# Fitting a minibinder to a protein tyrosine phosphatase

This site on a protein tyrosine phosphatase mixes tyrosine rings with charges of both signs. A binder has to cover the rings while offering partners to the polar groups it cuts off from water. Here a 63-residue minibinder meets that surface with two helices. All structures and binding effects below are model predictions, not experimental findings.

Target sequence: MTKVLFVCLGNICRSPMAEGLLKKMVAEDGQSDRFLIDSAATSTYEVGRSPHKGTKKILENENVDTSQMIARQITEEDFQRFDWIIGMDQSNVEDLQRMAPTDAQHKIHLFLSRVPGKETQNVPDPYYTDNFDETYQLLTEGLKYWMQEWKKDK

Starting binder: QRRRRRRARRLFRQFLERLRDHFEDYRAENDDEDDDDYDEEYEEFAAPRIFAYLRYMRRQLAQ

The two are predicted to dock like this:
């Protein structure tokens, strides 16, 4: 089983979009039972809220149900439970490194780190850019390479 | 420098408009229709998000 946690600042834009898109991808491949997929925030800013309407719109166009997605802050238990803890930008990764125990540091990755030519790039925060399509395209591209890595792992 | 300040102000005003819209969606989601304290509620919602915006934009310029 591959256990993946996507993390951004607020858990209403980027990380729920990545969560929903990956859930769809693994379901289309008949692999849902091989994955545990969730998302969380580094901050408390949006705790308890549903995804931003821009993210909901994209996921609804992908036929992904968002009704059960609730923003939450990452916990100590998350660092033990998940195999892959993936920050959307360098600030997320730095925050995760400060929060994580020593034995979980190796689980922390930058989202685009597997995309050739974009390994150090950030996924833009559409809360500030107002460009949900740009974020969606980068998440779709990055998830393709993440799936290649996780399929090799089986 | 004057052109950069003008652009920064425009982007900030555009963000503030979206922030107000986000606040209205938040209020509707929480069924918060009694609103004697609207301005206080907005300030509590907006302040941390404005700070986060300024922090995000500062980091974008440093790249």
């Amino acid at each position: 089983m591959t256990k993946v946690l996507f993390v951004c600042l607020g858990n209403i834009c980027r990380s729920p979009m990545a969560e929903g898109l990956l859930k769809k991808m693994v379901a289309e491949d008949g692999q849902s039972d091989r994955f545990l997929i969730d998302s969380a925030a580094t901050s408390t800013y949006e705790v308890g809220r549903s995804p931003h309407k821009g993210t909901k719109k994209i996921l609804e166009n992908e036929n992904v149900d968002t009704s059960q997605m609730i923003a939450r802050q990452i916990t100590e238990e998350d660092f033990q439970r998940f195999d892959w803890i993936i920050g959307m930008d360098q600030s997320n990764v730095e925050d995760l490194q400060r929060m994580a125990p020593t034995d979980a540091q190796h689980k922390i990755h930058l989202f685009l780190s597997r995309v050739p030519g974009k390994e150090t790039q950030n996924v833009p925060d559409p809360y500030y850019t107002d460009n949900f399509d740009e974020t969606y395209q980068l998440l779709t591209e990055g998830l393709k390479y993440w799936m290649q890595e996780w399929k090799k792992d089986k | 420098q004057r052109r950069r300040r003008r652009r920064a102000r425009r982007l900030f005003r555009q963000f503030l408009e979206r922030l107000r819209d986000h606040f209205e969606d938040y209020r509707a989601e929480n069924d918060d229709e009694d609103d004697d304290d609207y301005d206080e509620e907005y300030e509590e919602f907006a302040a941390p998000r404005i700070f986060a915006y300024l922090r995000y934009m500062r980091r974008q310029l440093a790249q």

Each mutant is built on, and compared with, the best design so far: the template. Residues belong to the binder unless labelled as the target's.

## H22D + F23Y + R49H + Y56W

H22 hydrogen-bonds to target Y127, F23 has no stable contact, and Y56 meets target D125 and Y128. R49 bonds to target Y45 and E46 but sits near the target's own R49. Put simply, the mutant is predicted to stick far more tightly, and it becomes the template.

D22 keeps the hydrogen bond and adds a salt bridge to target R49, despite nearby target E46. H49 hydrogen-bonds to that glutamate, W56 rests on target Y128, and D21 now pairs with target K53. Better charge matching may explain the gain, though no substitution is isolated.

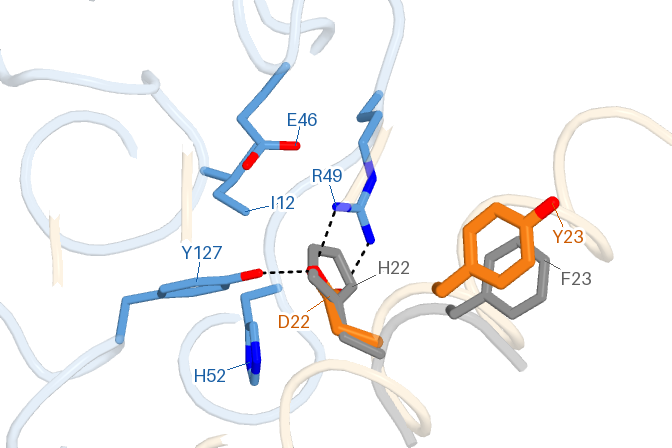
H22D and F23Y, with old side chains gray, new ones orange, and target residues including E46, R49 and Y127 blue. Here and below, any dashes link polar atoms that lie close in one sampled model; some don't hold up in repeat predictions, and the text doesn't count them.

## F15K + D25F + E29R + Y53R

F15 and Y53 lie against target Y128, while D25 and E29 pair with target K53 and R49, respectively. Set against the template, the mutant's predicted binding is far inferior.

No reliable pose emerges. Losing two acids and replacing two contacting rings with positive charges plausibly spoils the match.

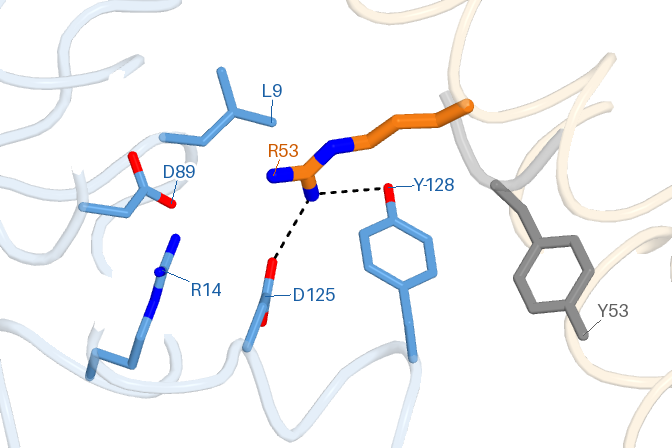
Y53R with target R14, D89, D125 and Y128.

## A52H

A52, on helix 2, only grazes target Y128. A52H leaves predicted binding about unchanged and is not kept.

The histidine reaches target L9, Y45 and Y128, hydrogen-bonding to Y45. Those contacts may merely repay the cost of stripping water from a polar ring.

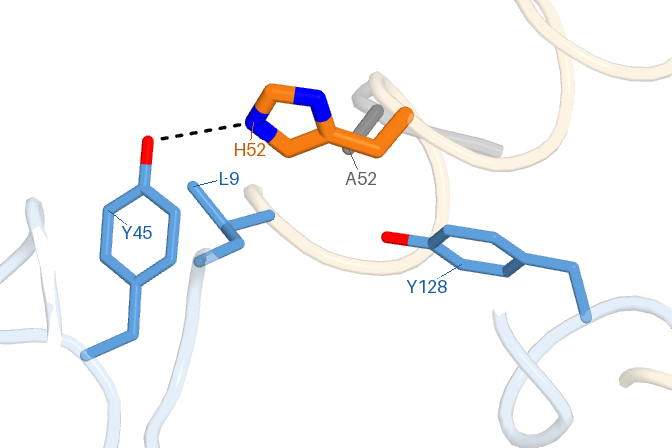
A52H with target L9, Y45 and Y128.

## Q14K

Q14, on helix 1, makes no lasting target contact. The Q14K mutant shows essentially unchanged binding in the model, so the template stays.

Lysine finds no partner either, which probably explains the indifference.

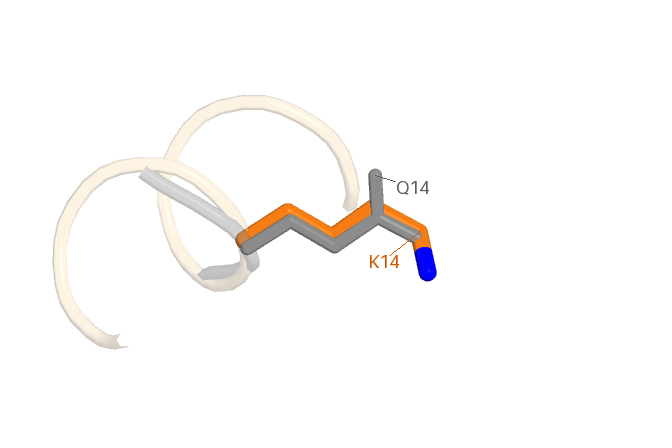
Q14K, with no target residue close enough to draw.

## R18L

R18, on helix 1, hydrogen-bonds to the backbone of target Y128 and touches target D130. Per the model, R18L probably does not alter affinity much, and R18 stays.

Leucine retains only the contact with target D130, suggesting that the hydrogen bond is dispensable here.

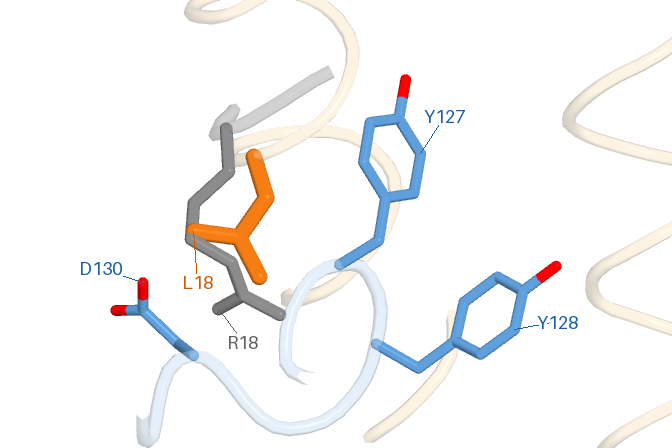
R18L with target Y127, Y128 and D130.

## F15L + E29P + F45I + P48A

F15 covers target Y127 and Y128, E29 bonds to target R49 and S50, F45 skims the interface, and P48 meets target Y45. Applied to this binder, the set is predicted to be highly detrimental to binding.

The model cannot place the mutant confidently. Smaller side chains may cover the tyrosines poorly, and proline may disrupt helix 1.

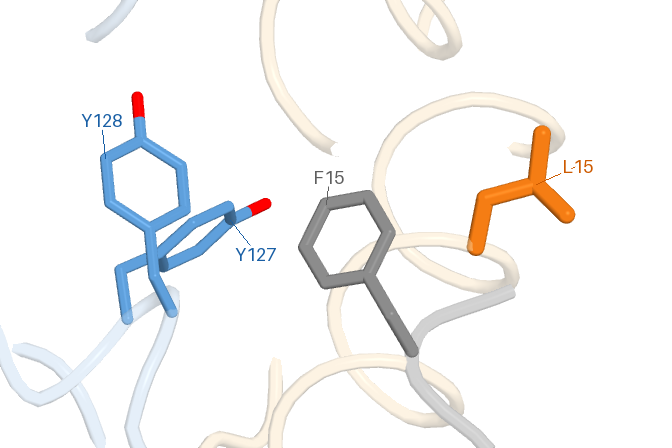
F15L overlaid on the template's pose, with target Y127 and Y128.

## H49M

H49, on helix 2, hydrogen-bonds to target E46 and leans on target Y127. Put simply, H49M makes the modelled binder stick far less tightly.

Methionine touches target Y45, E46 and Y127, but the hydrogen bond disappears, as does D21's bridge to target K53. The likely lesson is that the target glutamate needs a polar partner.

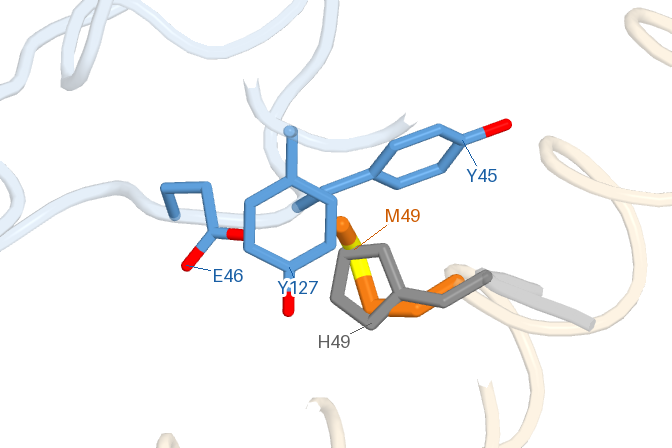
H49M with target Y45, E46 and Y127.

## D25K + F45R + H49F + Y53L

D25 pairs with target K53, F45 grazes target R49, H49 bonds to target E46, and Y53 meets target Y128. Compared with the template, computed binding is far inferior.

There is no dependable pose. Losing histidine's hydrogen bond could suffice, and the new positive charges may repel target K53 and R49.

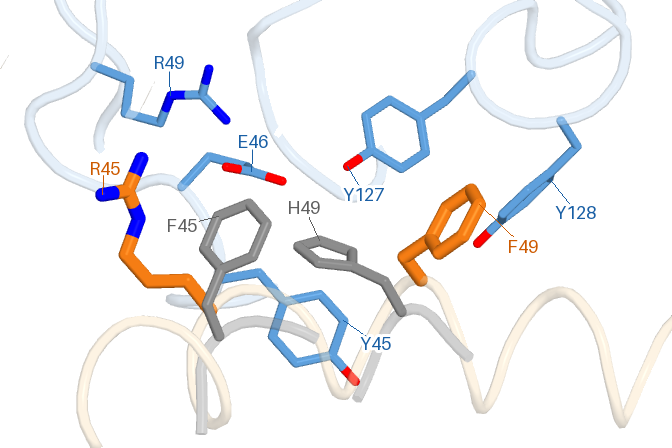
H49F and F45R overlaid on the template's pose, with target E46, R49 and Y127.

## R18F + D22T + D25Q + Y53M

R18 and Y53 contact target Y128, while D22 and D25 pair with target R49 and K53. These substitutions greatly weaken predicted binding.

The binder's placement becomes uncertain, perhaps because neutral threonine and glutamine cannot replace the salt bridges.

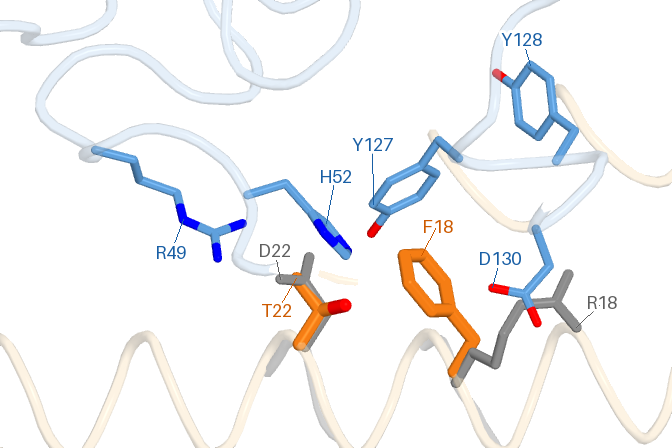
R18F and D22T overlaid on the template's pose, with target R49, Y127 and D130.

## D31G + F45W + A52H + Y53F

D31 sits in a loop without steady target contact. F45 brushes target R49 and Y127, and A52 grazes target Y128, on which Y53 rests. The mutant shows improved predicted binding and becomes the template.

G31 stays clear, W45 remains marginal, H52 contacts target L9 and hydrogen-bonds to target Y45, and F53 still meets target Y128. Dropping a hydroxyl at position 53 may ease burial, but credit cannot be assigned, and A52H alone was neutral.

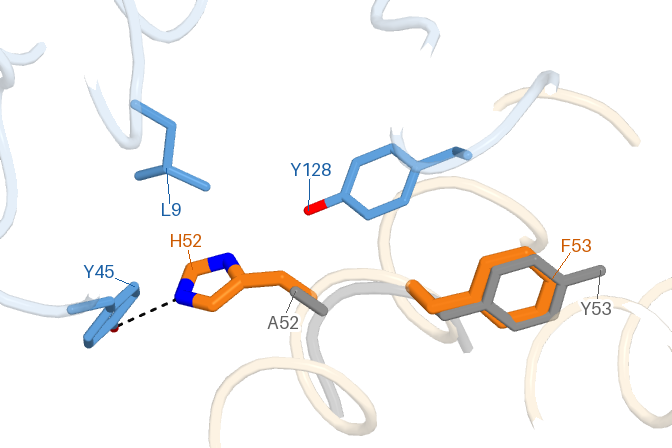
A52H and Y53F with target L9, Y45 and Y128.

## R18A + Y26H + P48D + H52Y

R18 now forms a salt bridge with target D130, Y26 lies against target R49, and P48 and H52 touch target Y45. Per the model, this combination probably lowers affinity sharply.

No convincing pose remains. Losing the bridge while putting a charge against target Y45 is one possible cause.

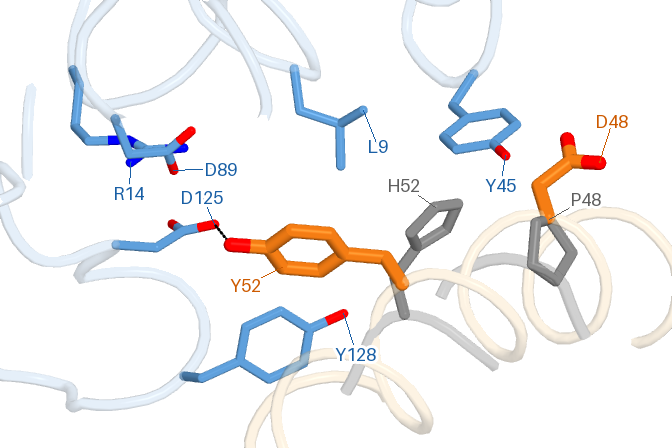
H52Y and P48D with target L9, Y45 and Y128.

## R18W + D22N + H49M + F53G

R18, D22, H49 and F53 engage target D130, R49, E46 and Y128, respectively. Applied together, these substitutions are predicted to be severely detrimental to binding.

The pose is unresolved. H49M already hurt alone, and removing two charges and the ring at position 53 probably compounds it.

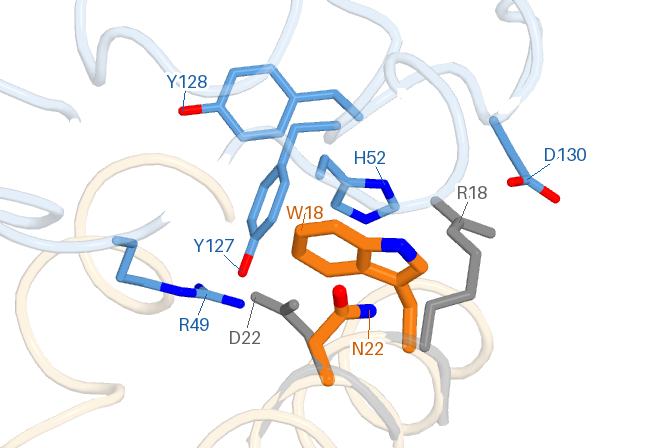
D22N and R18W overlaid on the template's pose, with target R49, Y127 and D130.

## Q1S + E17A + W56E + R58A

Of these residues, only W56 steadily touches the target, at Y128 and T129. Put simply, the mutant is expected to stick less tightly.

E56 makes no stable contact, and H52 shifts from target Y45 to Y128. The lost tryptophan surface is the leading suspect, although the other substitutions could act indirectly.

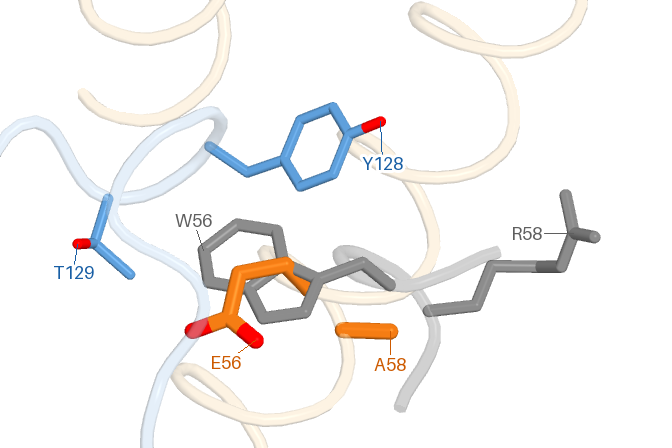
W56E and R58A with target Y128 and T129.

## R18E + D21L + P48K + F53Y

R18 and D21 pair with target D130 and K53, while P48 and F53 rest on target Y45 and Y128. Set against the template, modelled binding is far inferior.

With no trustworthy pose, the cause is uncertain, but both bridges lose their partners and E18 may repel target D130.

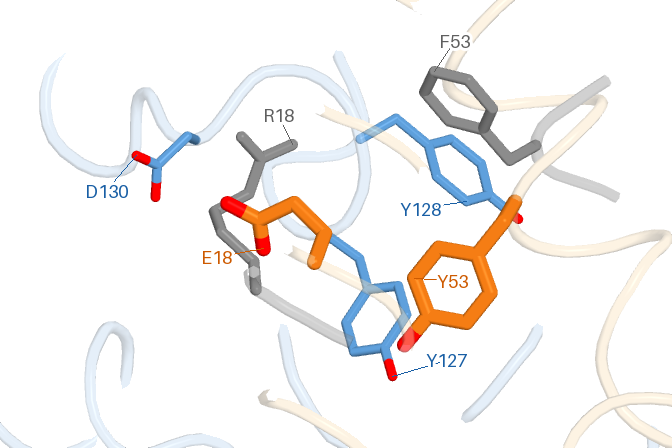
R18E and F53Y overlaid on the template's pose, with target Y127, Y128 and D130.

## H52N

H52 touches target L9 and hydrogen-bonds to target Y45. H52N strengthens predicted binding and is carried forward.

Asparagine only brushes target L9, Y45 and Y128. The contacts do not explain the gain.

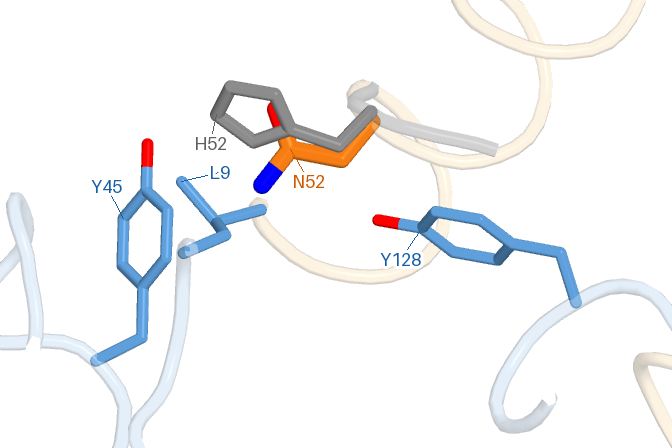
H52N with target L9, Y45 and Y128.

## R18Y + Y26H + F53W + R59K

R18 pairs with target D130, Y26 and F53 lean on target R49 and Y128, and R59 hydrogen-bonds to target S91. The mutant shows greatly reduced predicted binding.

It has no reliable placement. Tryptophan may crowd position 53, and lysine may fall short of target S91, but neither is tested alone.

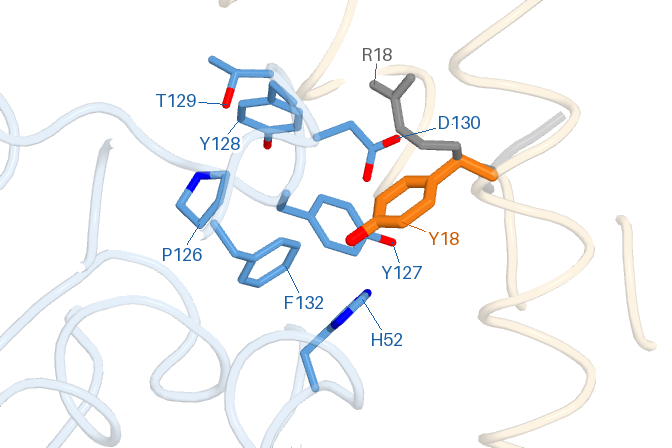
R18Y with target Y127, Y128, T129 and D130.

## N52Y

N52 lightly contacts target L9, Y45 and Y128. Per the model, N52Y probably does not alter affinity appreciably, so asparagine stays.

Tyrosine settles against target L9 and Y45, and H49 gains packing with target E46. Since a large ring does about as well as asparagine, size alone seems not to govern this position.

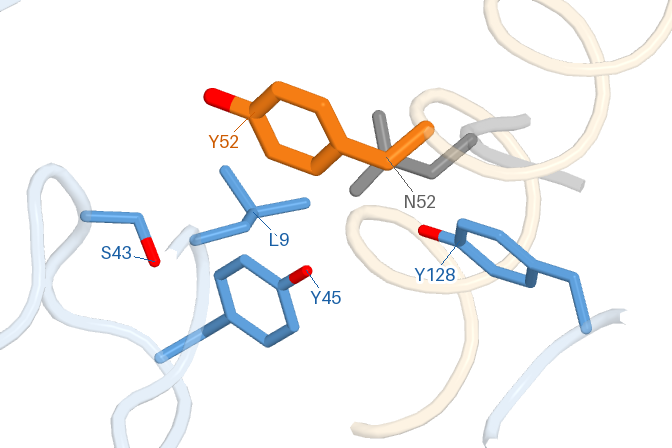
N52Y with target L9, S43, Y45 and Y128.

## What this target wants

The best design carries H22D + F23Y + D31G + F45W + R49H + A52N + Y53F + Y56W and is predicted to bind far better than the start.

Final binder: QRRRRRRARRLFRQFLERLRDDYEDYRAENGDEDDDDYDEEYEEWAAPHIFNFLRWMRRQLAQ

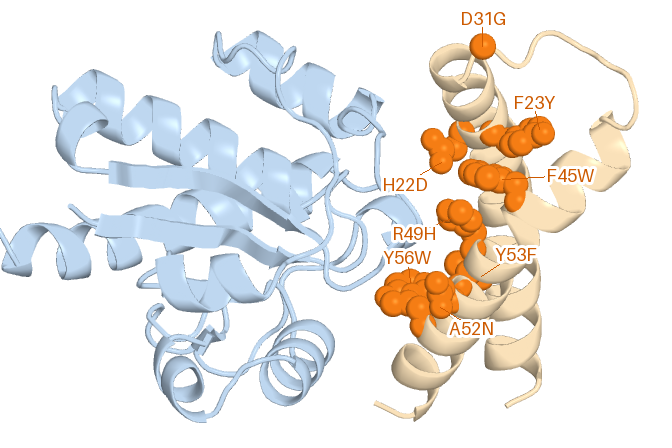
The final complex, with the target pale blue, the binder pale orange, and side chains that differ from the start as orange spheres.

The predictions favor nonpolar cover for the target's tyrosines: F15 and L19 on target Y127, the rings of F15, F53 and W56 on target Y128, and P48 on target Y45. They also favor acids along helix 1, with D22 and E29 facing target R49 and D25 facing target K53. Y26 lies against target R49, and R59 hydrogen-bonds to target S91. Most of these preferences are inferred from contacts and combined substitutions.

The clearest single-position preference is histidine at 49, apparently as a hydrogen-bond partner for target E46. Position 18 tolerates leucine as well as arginine in the template tested, while position 52 does best with asparagine or tyrosine, despite their different contacts.

The predictions argue against removing the interface acids, replacing contacting rings with charges, or putting a nonpolar side chain opposite target E46.